# Minibinder redesign against the Mrr domain protein of *Limosilactobacillus reuteri*

The target was a type IV restriction endonuclease Mrr domain-containing protein, and the binder was a 94-residue minibinder. Each step changed a few residues in the best design so far. The structures and binding changes described here are a model's predictions; none of them was measured.

Target sequence: MERHVKSFTYAKYRQEPLASFVMKSEVGNTHDVYDKDEFNEFLKSTKLSEILEIVGKYKKEEFYPFVGKLFRIIGFESDVSRNGQNAQRADIVLNYQGKRTIPVEVKSKTEVSKINIKSIEQAFENKIILMSRQYGHFKKDDASFVVGFAYPSSASKANQLVSAYYKVYGVKIVLISISTLVKMAKETLVNNRQWDINDFIKNMGEVRLNG

Starting binder: SDLKLILEIDVDEDVNVEVFALIYVDDDDDDDDDFQYAEVDEDIEDDGEIHKIPLEFKNLKAGKNYKVRIAIEIESKDGNVGIRFIKLDIYVKS

In silico complex, binder last:
């Protein structure tokens, strides 16, 4: 079976700067929107199971900002996409130490109960878009994240797809359950734990806190 | 069933292309190893012709939908670079 793929014309690529979105989170009243001390106290004083029950009822408009706050506690700059869009197309964009930009695909429990193949595919596409804009070429071991309510079932081909993306493209797709992310944030708040980027990208696939 | 994809590329300057292609079954529940990939590295001259790059995949299952994901890294003699990404959905007939 033979099939012709659409032709394209190569036009000279100019690297457009990914706009350095040094957090334009000041849209709206910062005084009324988010109290860091109150949020941190909620995380510190509430059992993980109760947090998961509460946030499991969130719609994406509530869940995505919740995830963004967790990443900020952990040590990332975090820019949560607003309804009406930006050119990034990722649900969250992270910056680590001013040098590494990581797109995050987020799925609330009300959207899907487990990280699925579609989420992983979208995470890869988010990264392709960023690499195209930022570098114009593939950068090995660069990462793209998926945050969801639970890890894929063992019967899913999710881990095989993650491995294939790395083998073919050199891109690490990292899967993070919301319970893992909350645990990391709690560790920072309670024990002043410092997290390194390799806690996420040392391996590809599911983030695991205990060896 | 074998699949041959022909990328048709028209350039306005001499370039090198690296093509990275991945194909897999469009099915969440299949636990078999039907992932395949192809890689092509080719110099393409601006000679006024459409250039064709074949990508071949073997032993695809009849009656299945496949996803093909093709990334193309392009570099000109002047060092300009770019990435193109192509998504295809292919149904393999019986």
């Amino acid at each position: 079976m033979e099939r012709h793929v659409k032709s394209f014309t190569y036009a000279k690529y100019r690297q457009e700067p990914l706009a350095s979105f040094v957090m334009k989170s000041e849209v709206g009243n910062t005084h009324d929107v988010y109290d860091k001390d109150e949020f941190n106290e909620f995380l510190k004083s509430t059992k993980l199971s109760e947090i998961l029950e509460i946030v499991g009822k969130y719609k994406k408009e509530e869940f995505y900002p919740f995830v963004g706050k967790l990443f900020r506690i952990i040590g990332f700059e975090s820019d949560v996409s607003r309804n009406g869009q930006n050119a990034q197309r990722a649900d969250i964009v992270l910056n680590y130490q001013g040098k590494r930009t990581i797109p995050v695909e987020v799925k609330s429990k009300t959207e899907v109960s487990k990280i699925n193949i579609k989420s992983i595919e979208q995470a890869f596409e988010n990264k392709i878009i960023l690499m195209s804009r930022q570098y114009g070429h593939f950068k090995k071991d660069d990462a793209s994240f998926v945050v969801g309510f639970a890890y894929p079932s063992s019967a899913s081909k999710a881990n095989q797809l993650v491995s294939a993306y790395y083998k073919v493209y050199g891109v690490k797709i990292v899967l993070i359950s919301i319970s893992t992310l909350v645990k990391m944030a709690k560790e920072t708040l309670v024990n002043n734990r410092q997290w390194d980027i390799n806690d996420f990208i040392k391996n590809m696939g599911e983030v695991r806190l205990n060896g | 069933s074998d699949l041959k994809l022909i990328l048709e590329i028209d350039v306005d300057e001499d370039v090198n292309v690296e093509v990275f292609a991945l194909i897999y079954v469009d099915d969440d529940d299949d636990d078999d190893d039907d992932f395949q990939y192809a890689e092509v590295d080719e110099d393409i001259e601006d000679d006024g012709e459409i250039h064709k790059i074949p990508l071949e995949f073997k032993n695809l299952k009849a009656g299945k939908n496949y996803k093909v994901r093709i990334a193309i890294e392009i570099e000109s003699k002047d060092g300009n670079v770019g990435i193109r990404f192509i998504k295809l959905d292919i149904y393999v007939k019986s």

The starting design was built mostly from β-strands and was modelled in contact with two regions of the target. Its first strand ran along the target's N-terminal strand, where binder Asp2, Lys4, Ile6 and Glu8 formed backbone hydrogen bonds with target residues between Met1 and Phe8. Its other strands faced target helices. There, binder Phe20 lay against target Phe138 and Tyr169, and Leu22 against Ala164, Tyr165 and Tyr169. Binder Lys67 and Lys87 formed salt bridges with target Glu121 and Glu125.

## 1. F20L and R84E

The first step made two swaps, F20L in strand 2 and R84E in strand 6. Together they gave a better predicted binder, which became the best design so far. Phe20 had rested on target Phe138 and Tyr169. Leu20 sat among Ala164, Tyr165, Val168 and Tyr169, and its backbone hydrogen-bonded to Tyr169. Residue 84 made only light contact either way. The pose shifted, and a compact leucine perhaps suited this nonpolar helix surface better than a bulky ring.

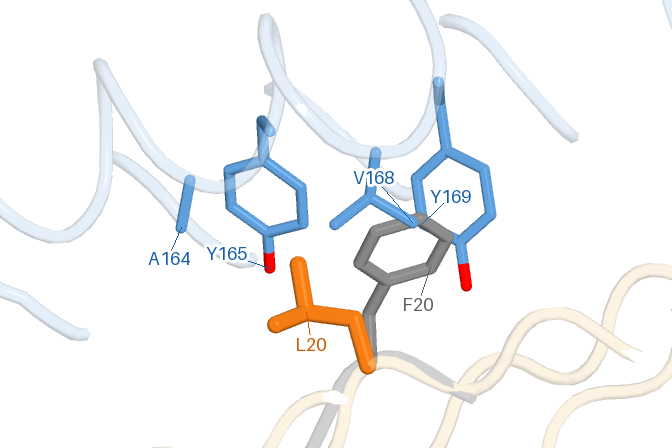
F20L with target Ala164, Tyr165, Val168 and Tyr169; the old side chain is gray, the new one orange and the target's residues blue. Here and below, any dashes link polar atoms that lie close in one sampled model; only those that persist from model to model count as bonds in the text.

## 2. L20D, E73Y and I90V

This step combined L20D in strand 2, E73Y in strand 5 and I90V in strand 6. The modelled interface deteriorated, so the swaps were dropped. Asp20 kept only target Tyr169 of Leu20's four neighbors and lost the backbone hydrogen bond. Tyr73 moved from Tyr169 to Phe138, while Val90 lost Ile90's contact with Arg3. A likely contributor was the placing of a charged side chain on a largely nonpolar patch.

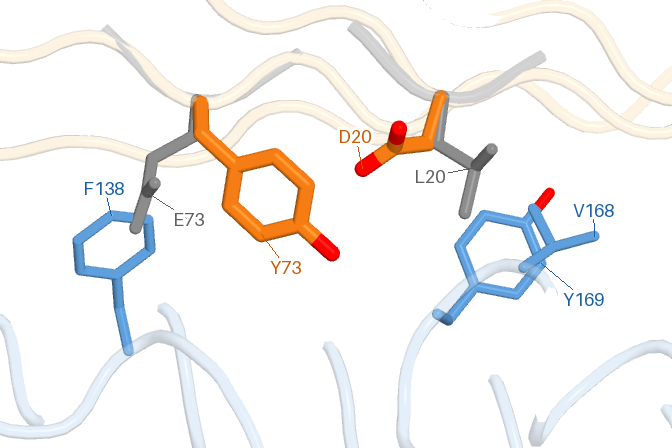
L20D and E73Y near target Phe138, Val168 and Tyr169, with the old binder laid onto the new pose.

## 3. E75A and I86L

Next came E75A in strand 5 and I86L in strand 6. The pair was predicted to be harmless, about level with the best design so far, which stayed in place. Residue 75 had no steady target contact before or after. Ile86 had packed against target Val5, whereas Leu86 packed against Phe8. Both side chains are nonpolar and similar in size, which may be why the exchange cost so little.

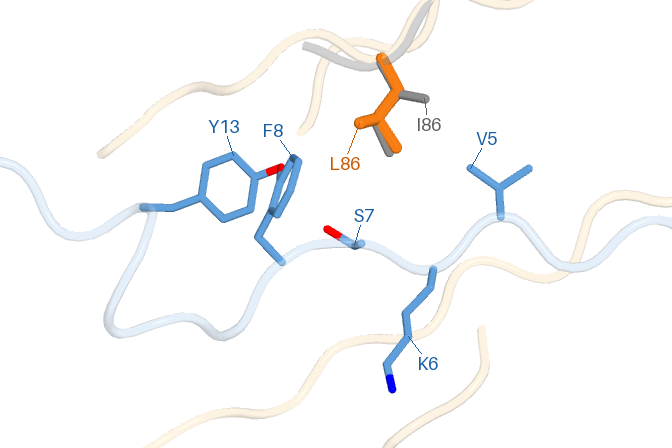
I86L with target Val5, Lys6, Ser7, Phe8 and Tyr13.

## 4. I9V, I83E and D89F

Three swaps were made here: I9V in strand 1, and I83E and D89F in strand 6. The result was a much poorer predicted binder, and none was kept. Ile83 had packed on target Ile128 and Phe138, but Glu83 held no steady contact. Residues 9 and 89 had only brushed the target and then lost even that. The pose also moved, and Glu8 lost its hydrogen bond to target His4. Exchanging a nonpolar side chain for a charged one at position 83 probably hurt, though its share cannot be separated out.

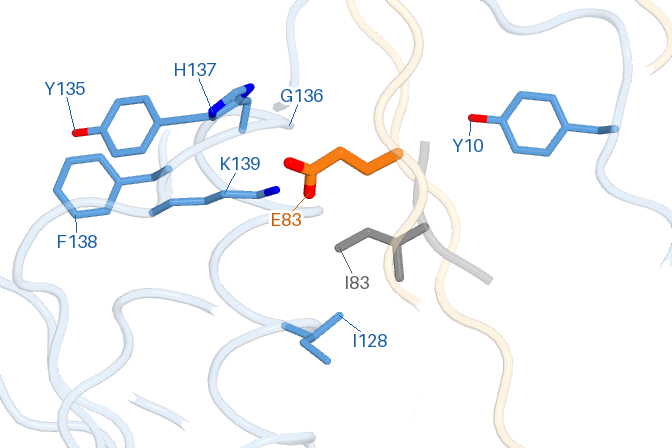
I83E with target Ile128, Phe138 and neighboring residues.

## 5. D26Q and E39Y

The swaps were D26Q, in strand 2, and E39Y, in strand 3. Together they were predicted to be harmful, and the best design so far was retained. Asp26 had formed a salt bridge with target Lys118, and Glu39 one with Lys167. Gln26 made no steady contact, while Tyr39 kept only the packing on Val168. Both replacements were neutral, so the loss of two charge pairs is a plausible reason.

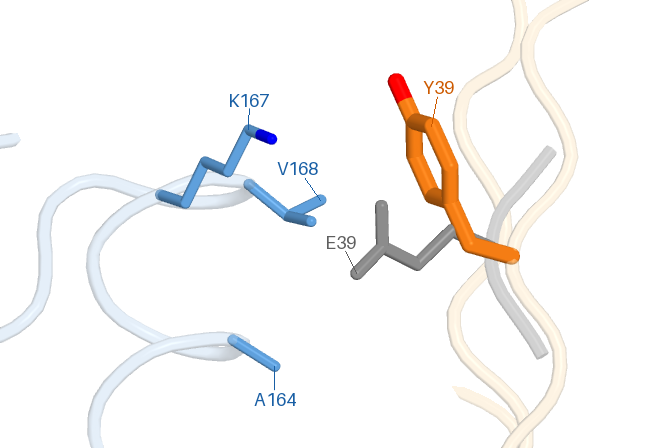
E39Y with target Ala164, Lys167 and Val168.

## 6. V19I, F35S and S76D

This step brought together V19I in strand 2, F35S in a loop and S76D in strand 5. The modelled interface improved greatly, and all three swaps were carried forward in a new best design so far. Phe35 had packed on target Ile117, Lys157 and Leu161. Ser35 kept Ile117 and gained a backbone hydrogen bond to Lys157, while binder Leu20 and Tyr37 now reached Leu161. The smaller serine may have made room for them. Ile19 and Asp76 touched the target only lightly, but their part in the gain was not isolated.

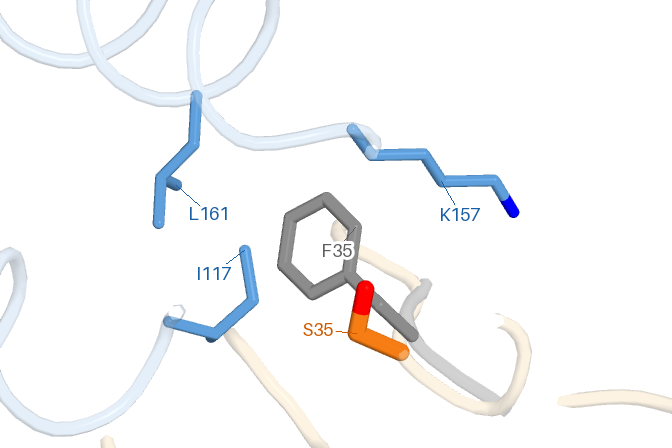
F35S with target Ile117, Lys157 and Leu161.

## 7. A71P, V81Y and F85L

Here A71P in strand 5 was joined by V81Y and F85L in strand 6. The modelled interface was essentially unchanged, and the best design so far stood. Pro71 kept Ala71's contacts with target Phe124 and Tyr169. Tyr81 gained packing on His137 and Phe138, plus a side-chain hydrogen bond to Phe138's backbone. Leu85 held on to Glu125 but lost Phe124 and Ile128. The gains at 81 may have offset the losses at 85.

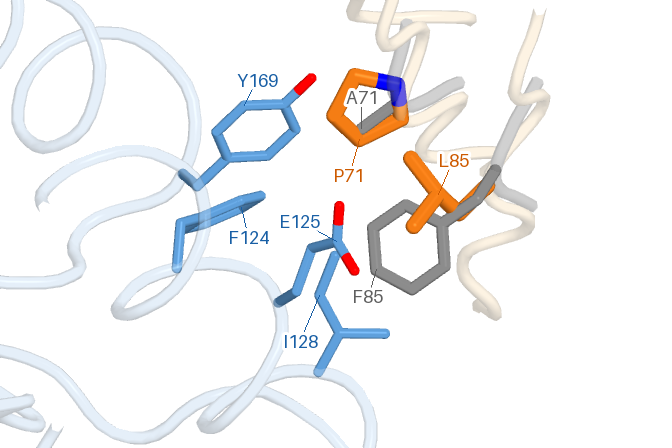
A71P and F85L with target Phe124, Glu125, Ile128 and Tyr169.

## 8. L20V, E73R and F85I

The swaps were L20V in strand 2, E73R in strand 5 and F85I in strand 6. This was a poorer predicted binder than the best design so far, and it was set aside. Val20 kept most of Leu20's contacts but lost target Leu161, perhaps because valine is shorter. Arg73 added a hydrogen bond to the backbone of Val168, and Ile85 retained all of Phe85's partners. These contacts did not make up the difference.

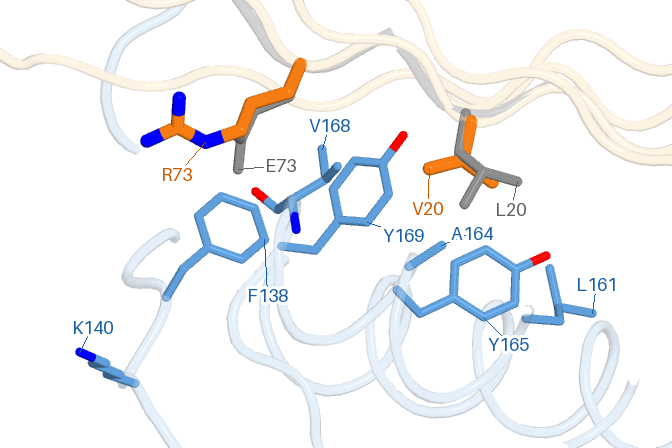
L20V and E73R among target Leu161, Ala164, Tyr165, Val168, Tyr169 and nearby residues.

## 9. E18S, A71P and I72V

E18S, in strand 2, was tried with A71P and I72V, both in strand 5. The set was predicted to be harmless but brought no gain, so the best design so far did not change. Ser18 still brushed target Val168 and Tyr169, though no longer Lys140. Pro71 again matched Ala71's contacts, and Val72 stayed against Phe8. With so little altered at the interface, a neutral prediction is unsurprising.

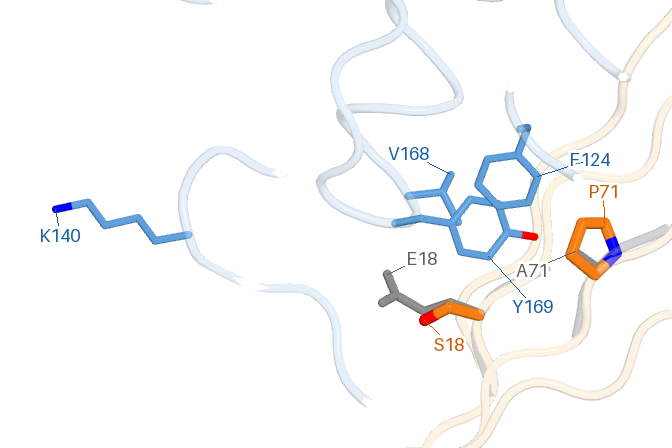
A71P and E18S with target Phe124, Lys140, Val168 and Tyr169.

## 10. L20F, E39K and E73V

This combination held L20F in strand 2, E39K in strand 3 and E73V in strand 5. It was predicted to be strongly harmful and was not adopted. The model could not settle on a placement for this variant, so its new contacts cannot be read. In the best design so far, Leu20 packed on five target residues, Glu39 paired with Lys167, and Glu73 lay against Tyr169. Lys39 would bring a positive charge towards Lys167, so repulsion is one possible cause.

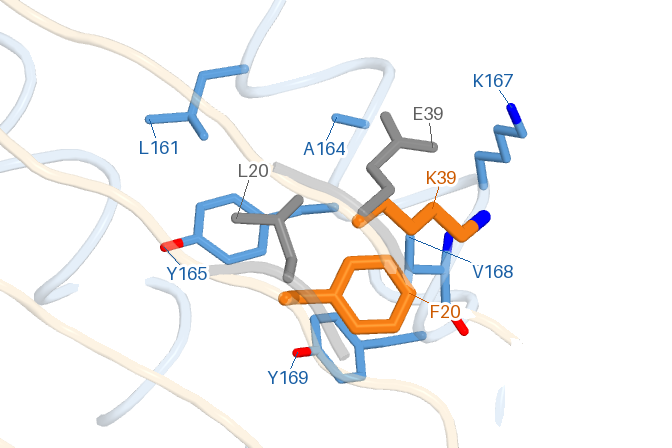
L20F and E39K laid onto the earlier design's pose, with target Leu161, Ala164, Tyr165, Lys167, Val168 and Tyr169.

## 11. V81Y and I86V

Both swaps, V81Y and I86V, lay in strand 6. The variant was predicted to bind about as well as the best design so far, which was kept. Val81 had lightly touched target Tyr13 and Phe138, and Tyr81 lightly touched Gln15 instead. Val86 sat more loosely against Val5 than Ile86 had. Neither change disturbed a polar contact, which fits the small effect.

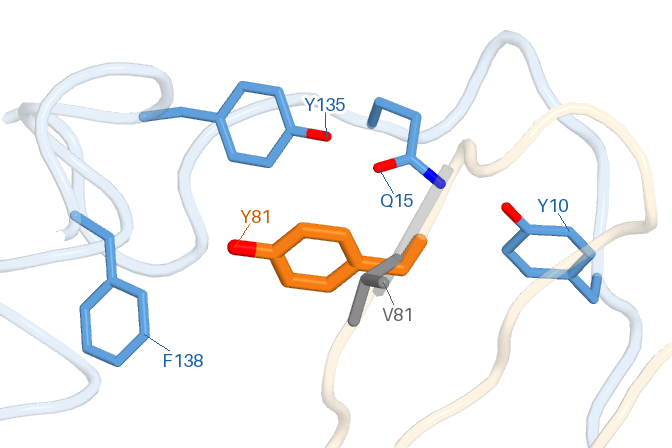
V81Y with target Tyr10, Gln15, Tyr135 and Phe138.

## 12. V81Y and L88V

V81Y returned, this time with L88V, also in strand 6. The modelled interface deteriorated, and neither swap was kept. Tyr81 itself gained contacts, packing on target Tyr135, Gly136 and His137 and hydrogen-bonding to the backbone of Phe138. Val88, like Leu88, only grazed the target. Elsewhere, however, Leu20 lost Leu161 and Ile86 lost Val5, and this lost nonpolar packing may have outweighed the gains.

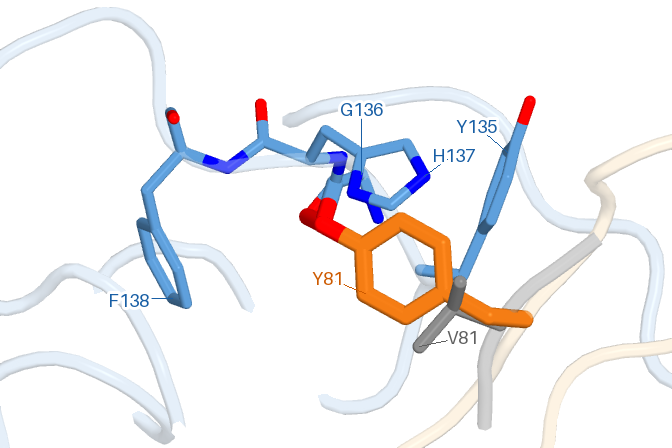
V81Y with target Tyr135, Gly136, His137 and Phe138.

## 13. I72V, V81Y and G82K

This step joined I72V in strand 5 to V81Y and G82K in strand 6. It gave a poorer predicted binder, leaving the best design so far in place. Val72 gave up Ile72's packing on target Phe8, Tyr81 packed on Phe138, and Lys82 found no steady partner. The pose shifted, and binder Asp2 and Lys4 lost their backbone hydrogen bonds with Met1. That loosening at the target's N-terminal strand probably mattered, though no single swap can be blamed.

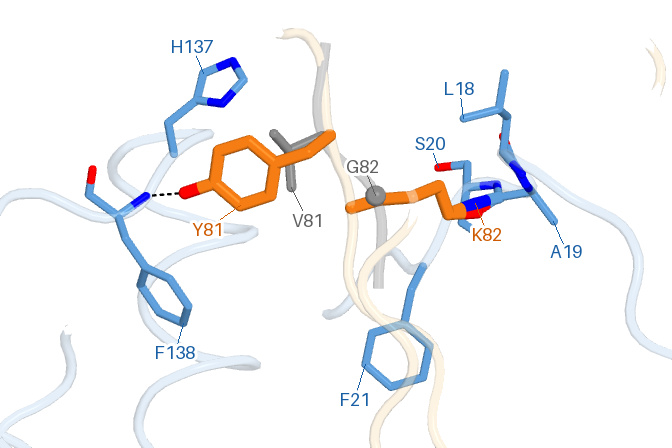
V81Y and G82K near target Leu18, Phe21, His137, Phe138 and neighbors, with the old binder laid onto the new pose.

## 14. L22I and E39M

L22I, in strand 2, was paired with E39M, in strand 3. The modelled interface deteriorated sharply, and the pair was rejected. Ile22 kept target Glu121 and Leu161 but lost Ile117. Met39 still packed on Val168 but, being uncharged, could not keep Glu39's salt bridge with Lys167. That loss probably contributed, alongside a shift in pose that also cost Leu20 its contact with Leu161.

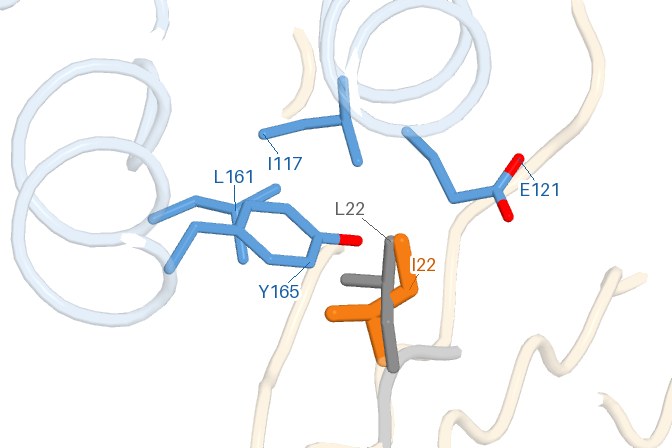
L22I with target Ile117, Glu121, Leu161 and Tyr165.

## 15. E8Q, R69H and I74M

The swaps were E8Q in strand 1, with R69H and I74M in strand 5. They made a much poorer predicted binder, so the best design so far remained. Gln8 kept the hydrogen bond to target His4 and the backbone bonds with Val5 and Ser7. His69 still packed on Glu121 and added a hydrogen bond to it. Met74 lost Phe8 but kept Tyr10. These modest changes do not explain so large a drop.

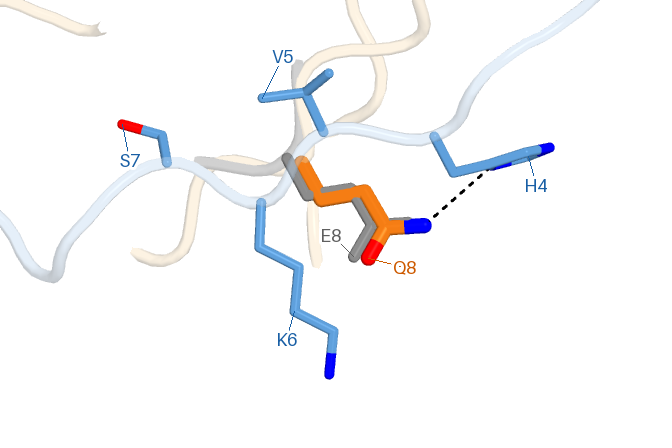
E8Q with target His4, Val5, Lys6 and Ser7.

## 16. D26E and E39L

D26E in strand 2 was combined with E39L in strand 3. The two were predicted to be harmful together and were not carried forward. Glu26 preserved both the packing and the salt bridge with target Lys118. Leu39 lost the salt bridge with Lys167 and barely touched Val168. Since the charge pair at 26 survived, the missing one at 39 is the likelier source of trouble.

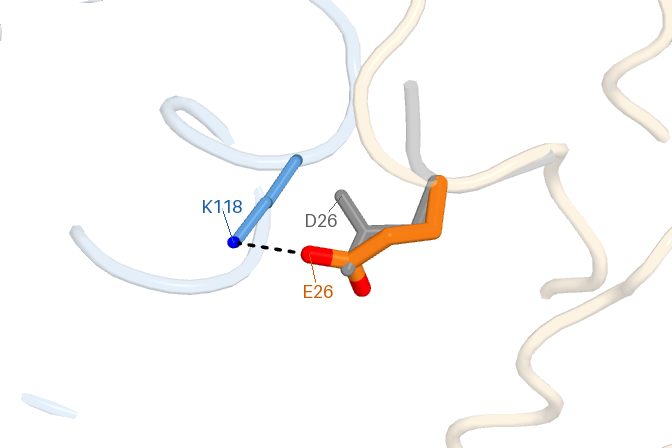
D26E with target Lys118.

## 17. E8F and Y37V

This step paired E8F in strand 1 with Y37V in strand 3. The variant was a far poorer predicted binder than the best design so far, and it was discarded. Phe8 lost Glu8's hydrogen bond to target His4 and the backbone bonds with Val5 and Ser7. Val37 gave up Tyr37's packing on Gln160, Leu161 and Ala164, touching Val168 instead. Phenylalanine's side chain cannot hydrogen-bond, which accounts for the lost His4 contact, but the pose moved as well.

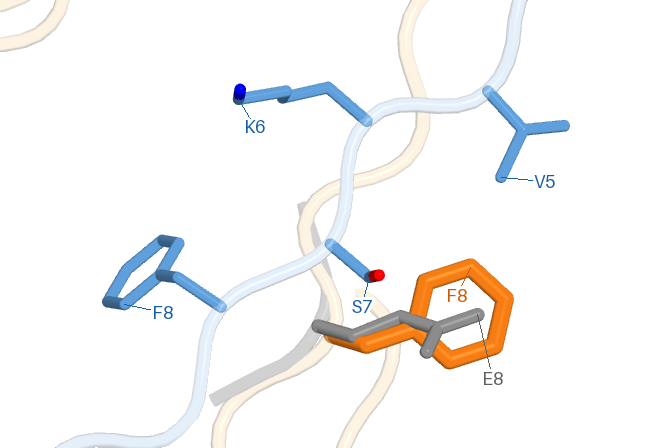
E8F with target Val5, Lys6, Ser7 and Phe8, with the old binder laid onto the new pose.

## The final design

The overall best was the design from step 6, carrying V19I, F20L, F35S, S76D and R84E. It was predicted to bind far better than the starting design, with a confidently modelled interface.

Final binder: SDLKLILEIDVDEDVNVEILALIYVDDDDDDDDDSQYAEVDEDIEDDGEIHKIPLEFKNLKAGKNYKVRIAIEIEDKDGNVGIEFIKLDIYVKS

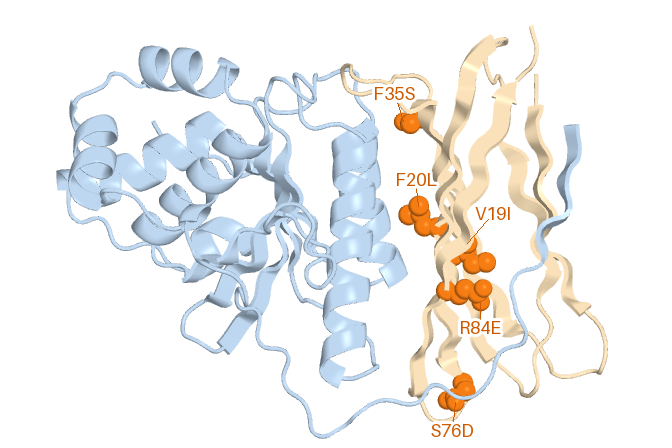
The whole final complex, with the target pale blue, the binder pale orange, and the side chains that differ from the start as orange spheres.

## What this target wants from a binder

The predictions favored a first strand that pairs with the target's N-terminal strand through its backbone, with glutamate at position 8 facing target His4. Both replacements there came with large predicted losses, though always alongside other swaps.

Against the helices, they favored nonpolar side chains of fitting size. Leucine at 20 did better than the aspartate, valine or phenylalanine tried later, but position 73 changed each time too. Leu22, Tyr37 and Ile83 also carried packing, and the variants that replaced them fared much worse. At 35, serine came with the largest gain, as part of a trio.

Acidic side chains suited the lysines: position 26 faced Lys118 and position 39 faced Lys167. All four replacements at 39 came with poorer predictions, again never alone. Positions 71 and 86 looked tolerant of the few changes tried, while tyrosine at 81 gave no clear benefit.

The predictions advise against putting charge into the nonpolar helix contacts, removing the acid opposite Lys167, or disturbing the pairing along the N-terminal strand.